A binder at this site on the C-terminal domain of the bacterial Wadjet protein JetD faced a mixed chemical problem. The helices and loops there placed small nonpolar side chains and an exposed aromatic ring among acids and arginines, so covering the greasy parts also meant accommodating charges of both signs. The binder was a 122-residue nanobody. Both the structures and the effects on binding came from computational modelling, and none was measured.

Target sequence: MVIFGRGYHFEHWKNCTWLQKVDLRYWGDLDTHGFRILDQFRMIFPHTTSFLMDRNTLMQHEISWGDEPKPTTVELARLTPDEAVLYDDLRFNRIRRNLRLEQEFIRFGKIEEAVACI

Starting nanobody: QVQLVESGGGLVQPGGSLRLSCAASGFTSSIFAMGWYRQAPGKQRELVARFYTKYPPYYADSVKGRFTISGDNAKNTVYLQMNSLKPEDTAVYYCNARAASRSNPGSIDKYWGQGTQVTVSS

Predicted starting complex, target first:
């Protein structure tokens, strides 16, 4: 199951026992707040995997790069090693200042395989 | 038991050099980043430099061109070469290590050393 978007009120989801038993994939923007939301989602569902929030996806869409309005630098613990390094690249401006890739600019061919149902 | 052991701190004159070392032991999972933070009295701890296993290092703007971080993941050791030291570099320097969590693949574990004092004074 793929979870789309920005900020949810995840408090309502913590009592849903069937969500603990399914493969969860989170897909947000490739920016600092996207990883912050992923971290928050993993607080409730530790088994969640990120979807199209990786370095290859970021680098393959350079023409669609934009600026994140208010990036954060807070430390996040609920990231995989590869996610944590990419988050460092974004929050420390290692690639470009305030770098973001909004999920809406990712090619639809990759999305169709993952959009199953809710 | 996970341990981070720092060494190489001390007193140095402005313009001088020091080399910090941090050796990590007792890890059962892969360390993917090691780095140095510093904290001056009355200030917040700040990231100085970070070494990554697969990527170029990070440096804070205040130390770029003066400090060099290097390391060897196989030895779980990181070094900070500090050149052209200034009084503003006076702080306790803390080694930090980040490793993949063994129990939860969606998490990282962070570890801190005890700190080593660096004092730059004429």
């Amino acid at each position: 199951m793929v979870i789309f978007g920005r900020g949810y009120h995840f408090e309502h989801w913590k009592n849903c026992t069937w969500l603990q038993k399914v493969d969860l994939r989170y897909w947000g923007d490739l920016d600092t707040h996207g990883f912050r939301i992923l971290d928050q989602f993993r607080m409730i569902f530790p088994h969640t995997t990120s979807f199209l929030m990786d370095r290859n996806t970021l680098m393959q869409h350079e023409i669609s790069w934009g600026d994140e309005p208010k990036p954060t630098t807070v430390e996040l613990a609920r990231l995989t090693p590869d996610e944590a390094v990419l988050y460092d690249d974004l929050r420390f401006n290692r690639i470009r200042r305030n770098l973001r890739l909004e999920q809406e600019f990712i090619r639809f061919g990759k999305i169709e395989e993952a959009v199953a149902c809710i | 038991q996970v341990q981070l052991v720092e060494s190489g701190g001390g007193l140095v004159q402005p313009g001088g050099s020091l080399r910090l070392s941090c050796a990590a032991s007792g890890f059962t999972s892969s360390i993917f980043a090691m780095g140095w933070y510093r904290q001056a009295p009355g200030k917040q701890r700040e990231l100085v430099a970070r070494f990554y296993t697969k990527y170029p290092p990070y440096y804070a703007d205040s130390v770029k061109g003066r400090f060099t971080i290097s390391g060897d993941n196989a030895k779980n050791t990181v070094y900070l070469q500090m050149n052209s030291l200034k009084p503003e570099d006076t702080a306790v320097y803390y080694c930090n290590a980040r490793a993949a969590s063994r129990s939860n693949p969606g998490s990282i574990d962070k570890y801190w050393g005890q700190g080593t004092q660096v004092t730059v004074s004429s």

Positions were numbered sequentially along each chain, without an antibody numbering scheme. Each variant was built on the current lead and compared with it, beginning with the starting nanobody.

The first variant, F32L in CDR1, was predicted to diminish binding sharply. F32 had rested against target P81, A84 and V85, a nonpolar patch on a helix. With leucine, the nanobody could not be placed reliably, so there were no new contacts to inspect. Leucine kept the hydrophobic character, which suggested that the patch needed the size or flat shape of the ring as well.

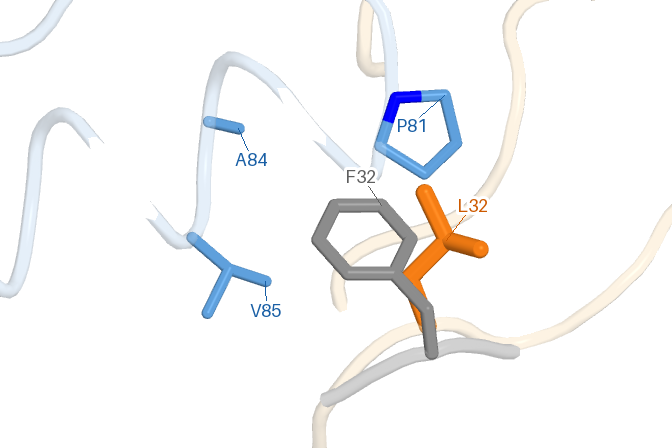
F32L laid onto the earlier design's pose beside target P81, A84 and V85, with the old side chain in gray, the new one in orange and target residues in blue. Here and below, any dashes link polar atoms that lie close in one sampled model; a bond that most other predictions lack is treated as absent in the text.

With F32Y and the CDR2 replacement R50P together, predicted binding was much weaker. Tyrosine brought a hydroxyl to the nonpolar patch. Proline removed the salt bridge from binder R50 to target D88 and could have distorted the backbone, although it also removed a positive charge near target R91. No dependable pose emerged, and either replacement could have been responsible.

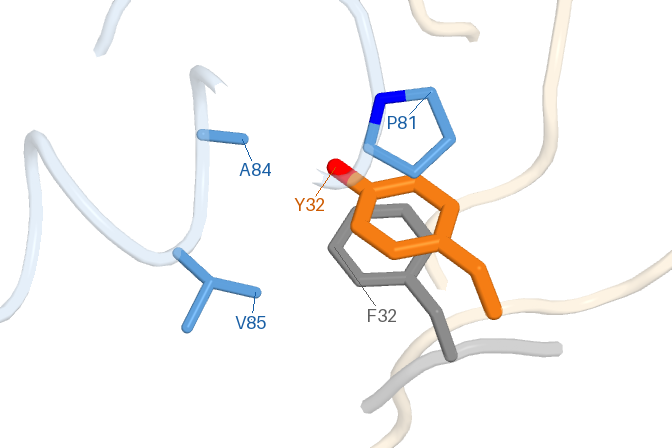
F32Y with target P81, A84 and V85.

Pairing P105D with S107Y in CDR3 was predicted to diminish binding. Binder P105 had only grazed target T80, while S107 had brushed target A77, R78 and L79. Such light contacts did not explain the loss, and the variant's placement was uncertain. Giving up proline's rigidity or adding a bulky ring might have disturbed the loop.

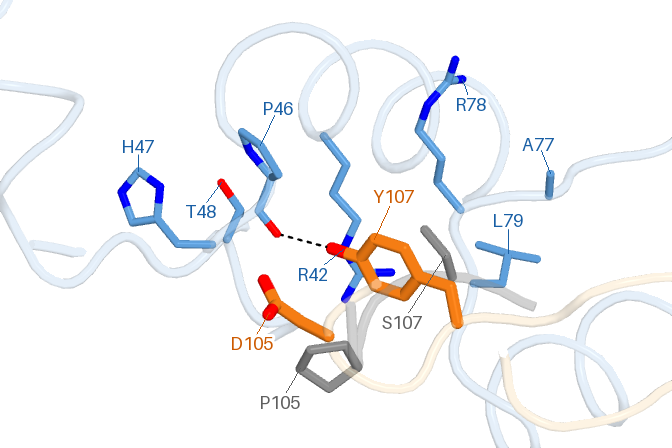
S107Y and P105D near target R42, P46, A77, R78 and L79.

F32Y combined with S107T gave far weaker predicted binding. Again the modelling settled on no clear arrangement. The tyrosine hydroxyl may have suited target P81, A84 and V85 poorly, but threonine also added a branch beside the target's A77 to L79 stretch, and neither replacement had been tested alone.

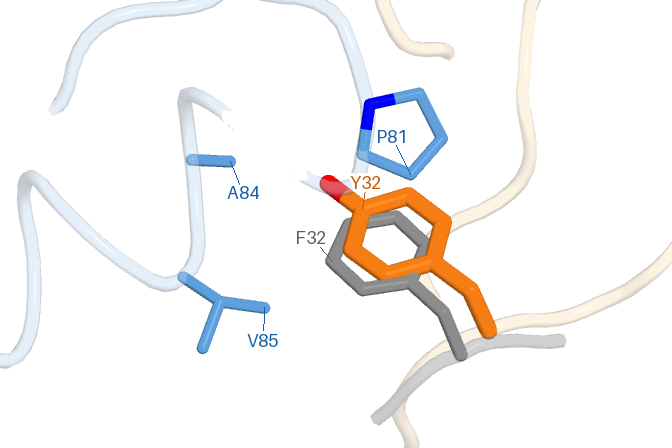
F32Y at the target patch of P81, A84 and V85.

G106S and I108F, both in CDR3, were together predicted to boost binding. Binder S106 kept the glycine's backbone hydrogen bond with target L79 and added packing against target R42. Binder I108 had lain against target A77, P81 and A84, whereas F108 covered L76, A77, L79 and A84 and preserved the backbone hydrogen bond with A77. Elsewhere, binder Y52 gained contact with target R94, and binder A100 lost contact with P81. The broader ring plausibly covered the nonpolar loop better while serine filled a small gap, though their contributions could not be separated. This variant became the current lead, and both replacements were carried forward.

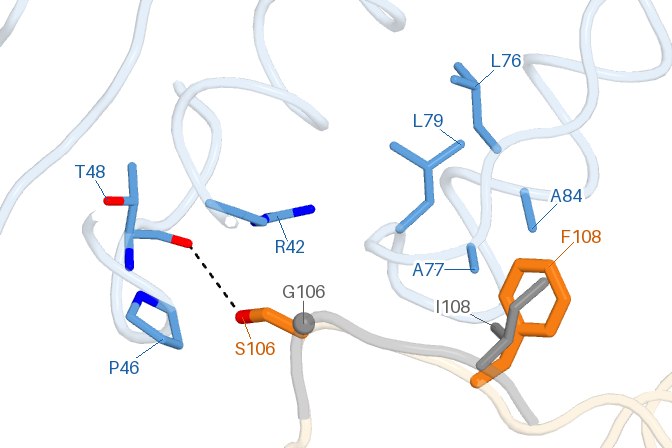
I108F and G106S with target R42, L76, A77, L79 and A84.

Predicted binding was much weaker for F32I with the CDR2 replacement Y58F. Isoleucine put a branched aliphatic group where the ring had met target P81, A84 and V85. Phenylalanine removed the hydroxyl from binder Y58, which had packed against target F92 and R94. With no trustworthy pose, the earlier leucine result made position 32 a reasonable suspect without clearing Y58F.

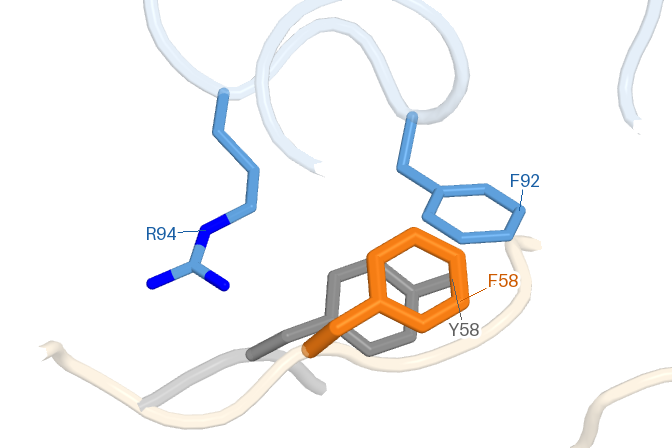
Y58F beside target F92 and R94.

S107L alone was predicted to diminish binding greatly. In the current lead, serine only skimmed the target from A77 through P81, and the leucine variant had no convincing placement. The old contacts offered little explanation. One inference was that this position, between the residues making backbone hydrogen bonds to the target, had little room for bulk.

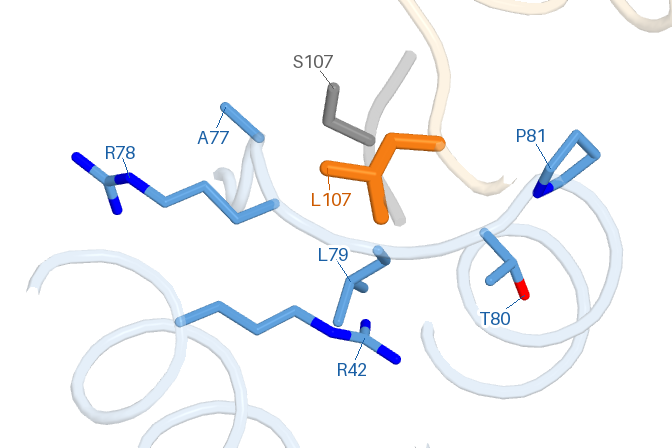
S107L near target R42 and the stretch from A77 to P81.

The CDR3 replacement R98Y also left predicted binding far weaker. In the current lead, binder R98 formed salt bridges with target E75 and D88, despite lying near the like-charged target R91. Neutral tyrosine could not reproduce those ion pairs, and no reliable complex was found. Attraction to the acids had probably outweighed repulsion from the arginine.

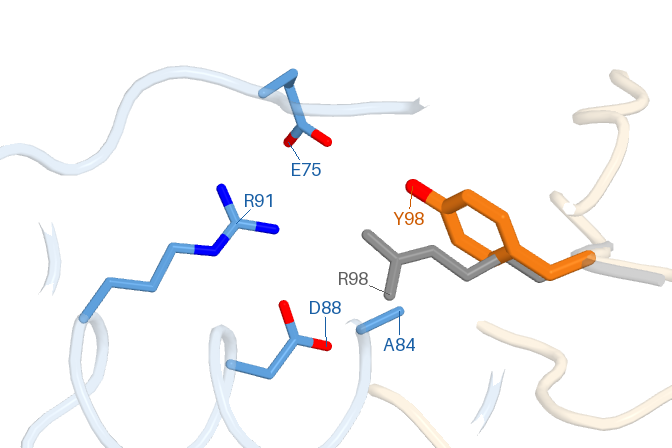
R98Y laid onto the earlier design's pose, with target E75, A84, D88 and R91.

Y55A in CDR2 left predicted binding about the same. The binder's tyrosine had packed against target R55 and V85, while alanine made only glancing contact with target V85, D89 and R94. Binder Y58 also lost its packing on R94. The ring therefore seemed to contribute little overall, despite its visible contacts, and the current lead was kept.

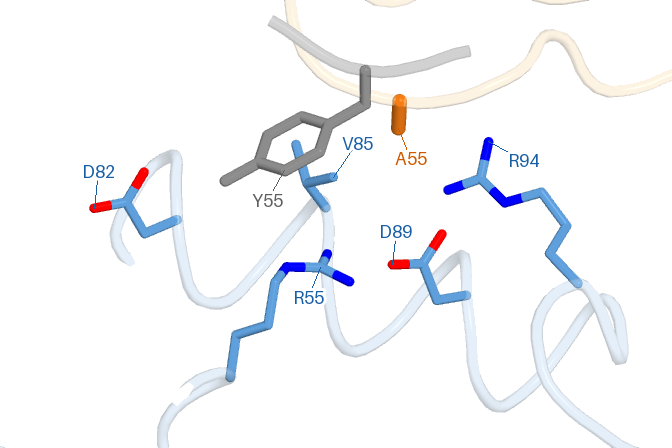
Y55A with target R55, D82, V85, D89 and R94.

Y52A in CDR2 plus N104D in CDR3 was predicted to diminish binding severely. Binder Y52 had packed against target V85, D88 and R94 and hydrogen bonded to D88, whereas N104 had merely brushed target P46. The variant's pose was unresolved. Losing tyrosine's ring and hydroxyl was the likelier cause, but the added negative charge could not be ruled out.

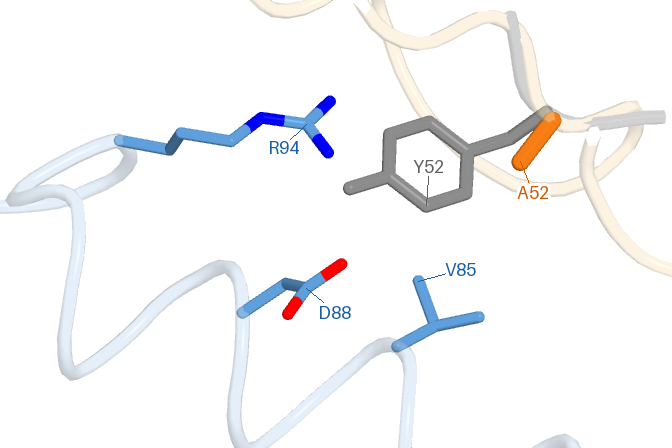
Y52A laid onto the earlier design's pose, with target V85, D88 and R94.

For S107G, predicted binding was essentially unchanged. Glycine kept the same faint contact with target A77 through P81, so the serine hydroxyl appeared dispensable. Taken with the leucine result and the paired tyrosine and threonine variants, this fitted a position that mainly needed to stay small. Serine remained in the current lead.

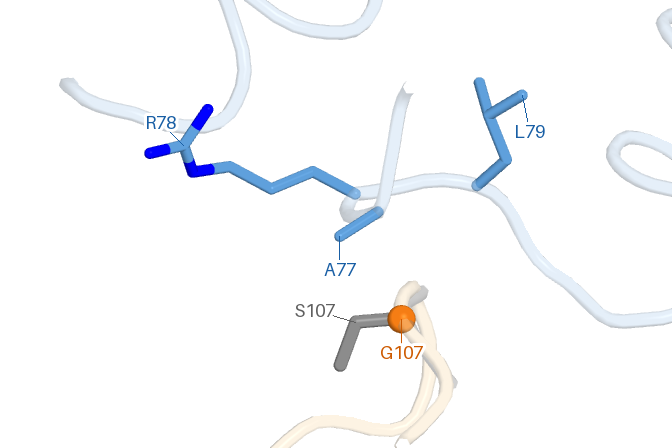
S107G beside target A77, R78 and L79.

Combining F32E with Y55R made predicted binding much weaker. Glutamate put a charge where F32 had covered the nonpolar target patch, and the new binder arginine replaced a tyrosine that had touched the target's own R55. Burying an acid and bringing like charges together were both plausible penalties, but the modelling gave no firm pose in which to check them.

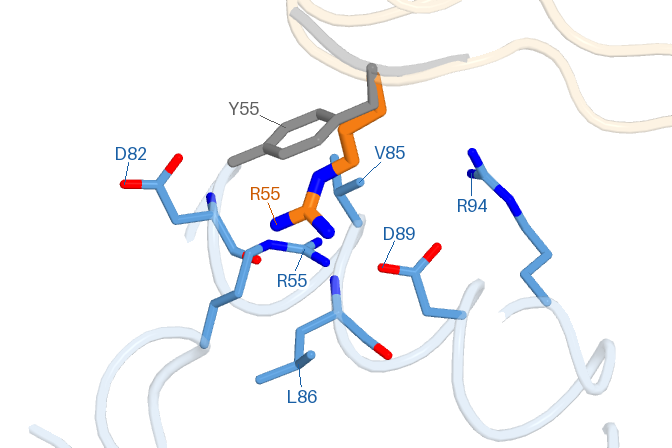
Y55R laid onto the earlier design's pose, with target R55, D82, V85, D89 and R94.

R98E with S106F was predicted to diminish binding heavily. The charge reversal replaced salt bridges to target E75 and D88 with likely repulsion. Phenylalanine added bulk where binder S106 had fitted against target R42 and made its backbone hydrogen bond with L79. No credible placement resulted. The loss agreed with R98Y, so it said little about how much room position 106 had.

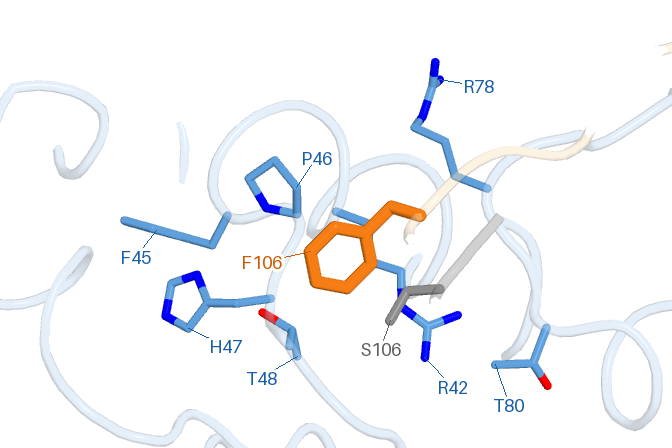
S106F laid onto the earlier design's pose, with target R42, P46, T48, R78 and T80.

Y55D made no appreciable difference to predicted binding. Aspartate exchanged the tyrosine's packing on target R55 for a salt bridge and still touched target V85, but it sat close to target D89. Repulsion there, or the cost of shedding water, may have offset the new ion pair. The replacement was not retained.

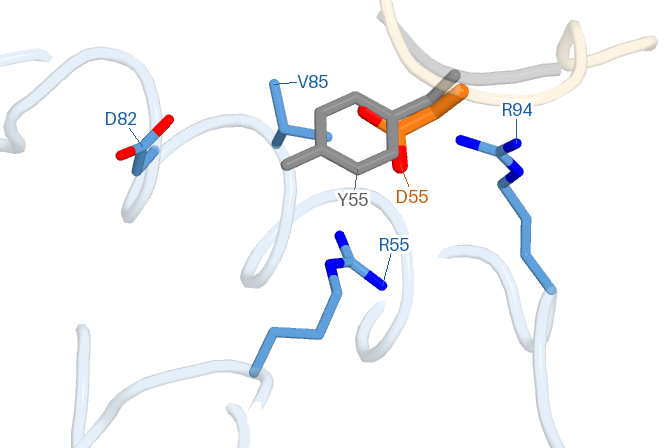
Y55D with target R55, D82, V85 and R94.

With Y55I and P56A in CDR2, predicted binding again held roughly level. Isoleucine kept the packing on target V85 but lost that on target R55. Binder A56 preserved the proline's backbone hydrogen bond to target R94, an interaction that did not require a particular side chain. Both positions appeared tolerant, and the current lead stayed as it was.

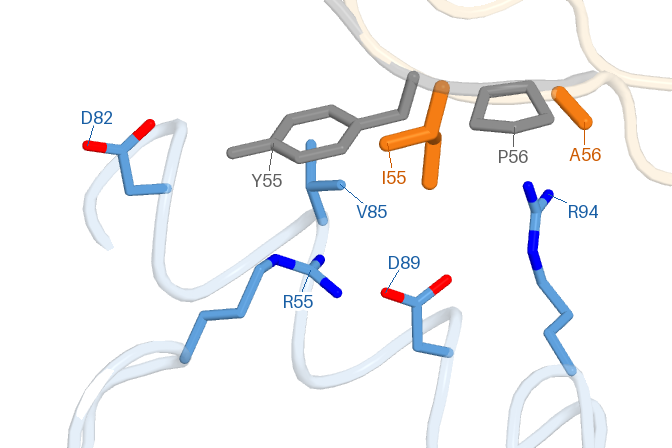
Y55I and P56A with target R55, V85, D89 and R94.

Y58N was predicted to boost binding. Like the tyrosine, asparagine packed against target F92 and R94, but it also touched target D88 and hydrogen bonded to D89. In the binder framework, Y37 gained packing on target E75, and K64 gained a hydrogen bond to the backbone of F92. Binder P56 traded its backbone hydrogen bond to R94 for packing, Y52 lost contact with R94, and F108 lost its backbone hydrogen bond with target A77. The compact amide probably suited the acidic neighborhood and let the nanobody settle differently, so the gain could not be assigned to the D89 bond alone. This variant became the current lead.

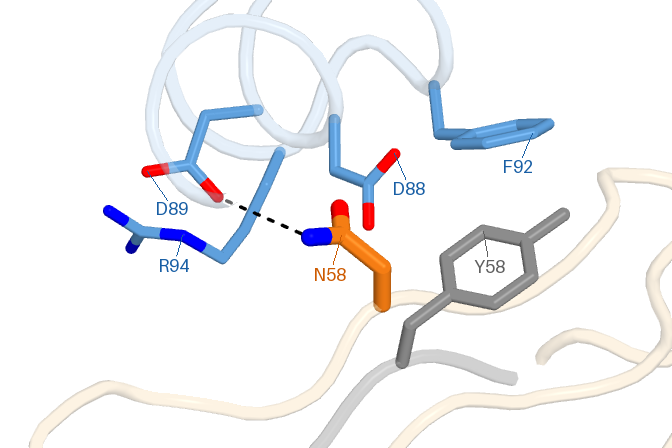
Y58N with target D88, D89, F92 and R94.

The best design overall thus carried Y58N, G106S and I108F. Its predicted binding was far stronger than that of the starting nanobody, although its modelled interface was only moderately certain.

Final nanobody: QVQLVESGGGLVQPGGSLRLSCAASGFTSSIFAMGWYRQAPGKQRELVARFYTKYPPNYADSVKGRFTISGDNAKNTVYLQMNSLKPEDTAVYYCNARAASRSNPSSFDKYWGQGTQVTVSS

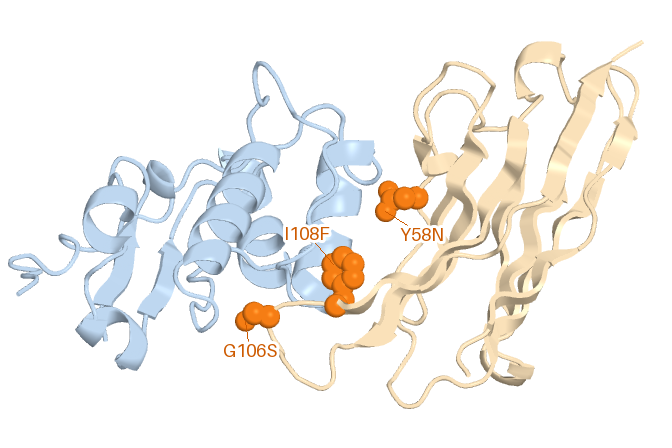
The whole final complex, with the target in pale blue, the binder in pale orange and the side chains that differ from the start as orange spheres.

For this target, the predictions favored phenylalanine at binder position 32 over target P81, A84 and V85, and arginine at 98 pairing with target E75 and D88. Binder R50 and Y52 also engaged D88 and looked worth keeping, though each was replaced only alongside another residue. At 58, the predictions preferred a compact amide able to reach target D89. In CDR3 they favored serine at 106, with its backbone bonded to target L79, together with phenylalanine at 108 against target A77 and A84, and serine or glycine at 107. Position 55 accepted alanine, aspartate or isoleucine without gain. The changes to avoid, by these predictions, were trading the ring at 32 for an aliphatic side chain, removing the positive charge at 98 and adding bulk at 107.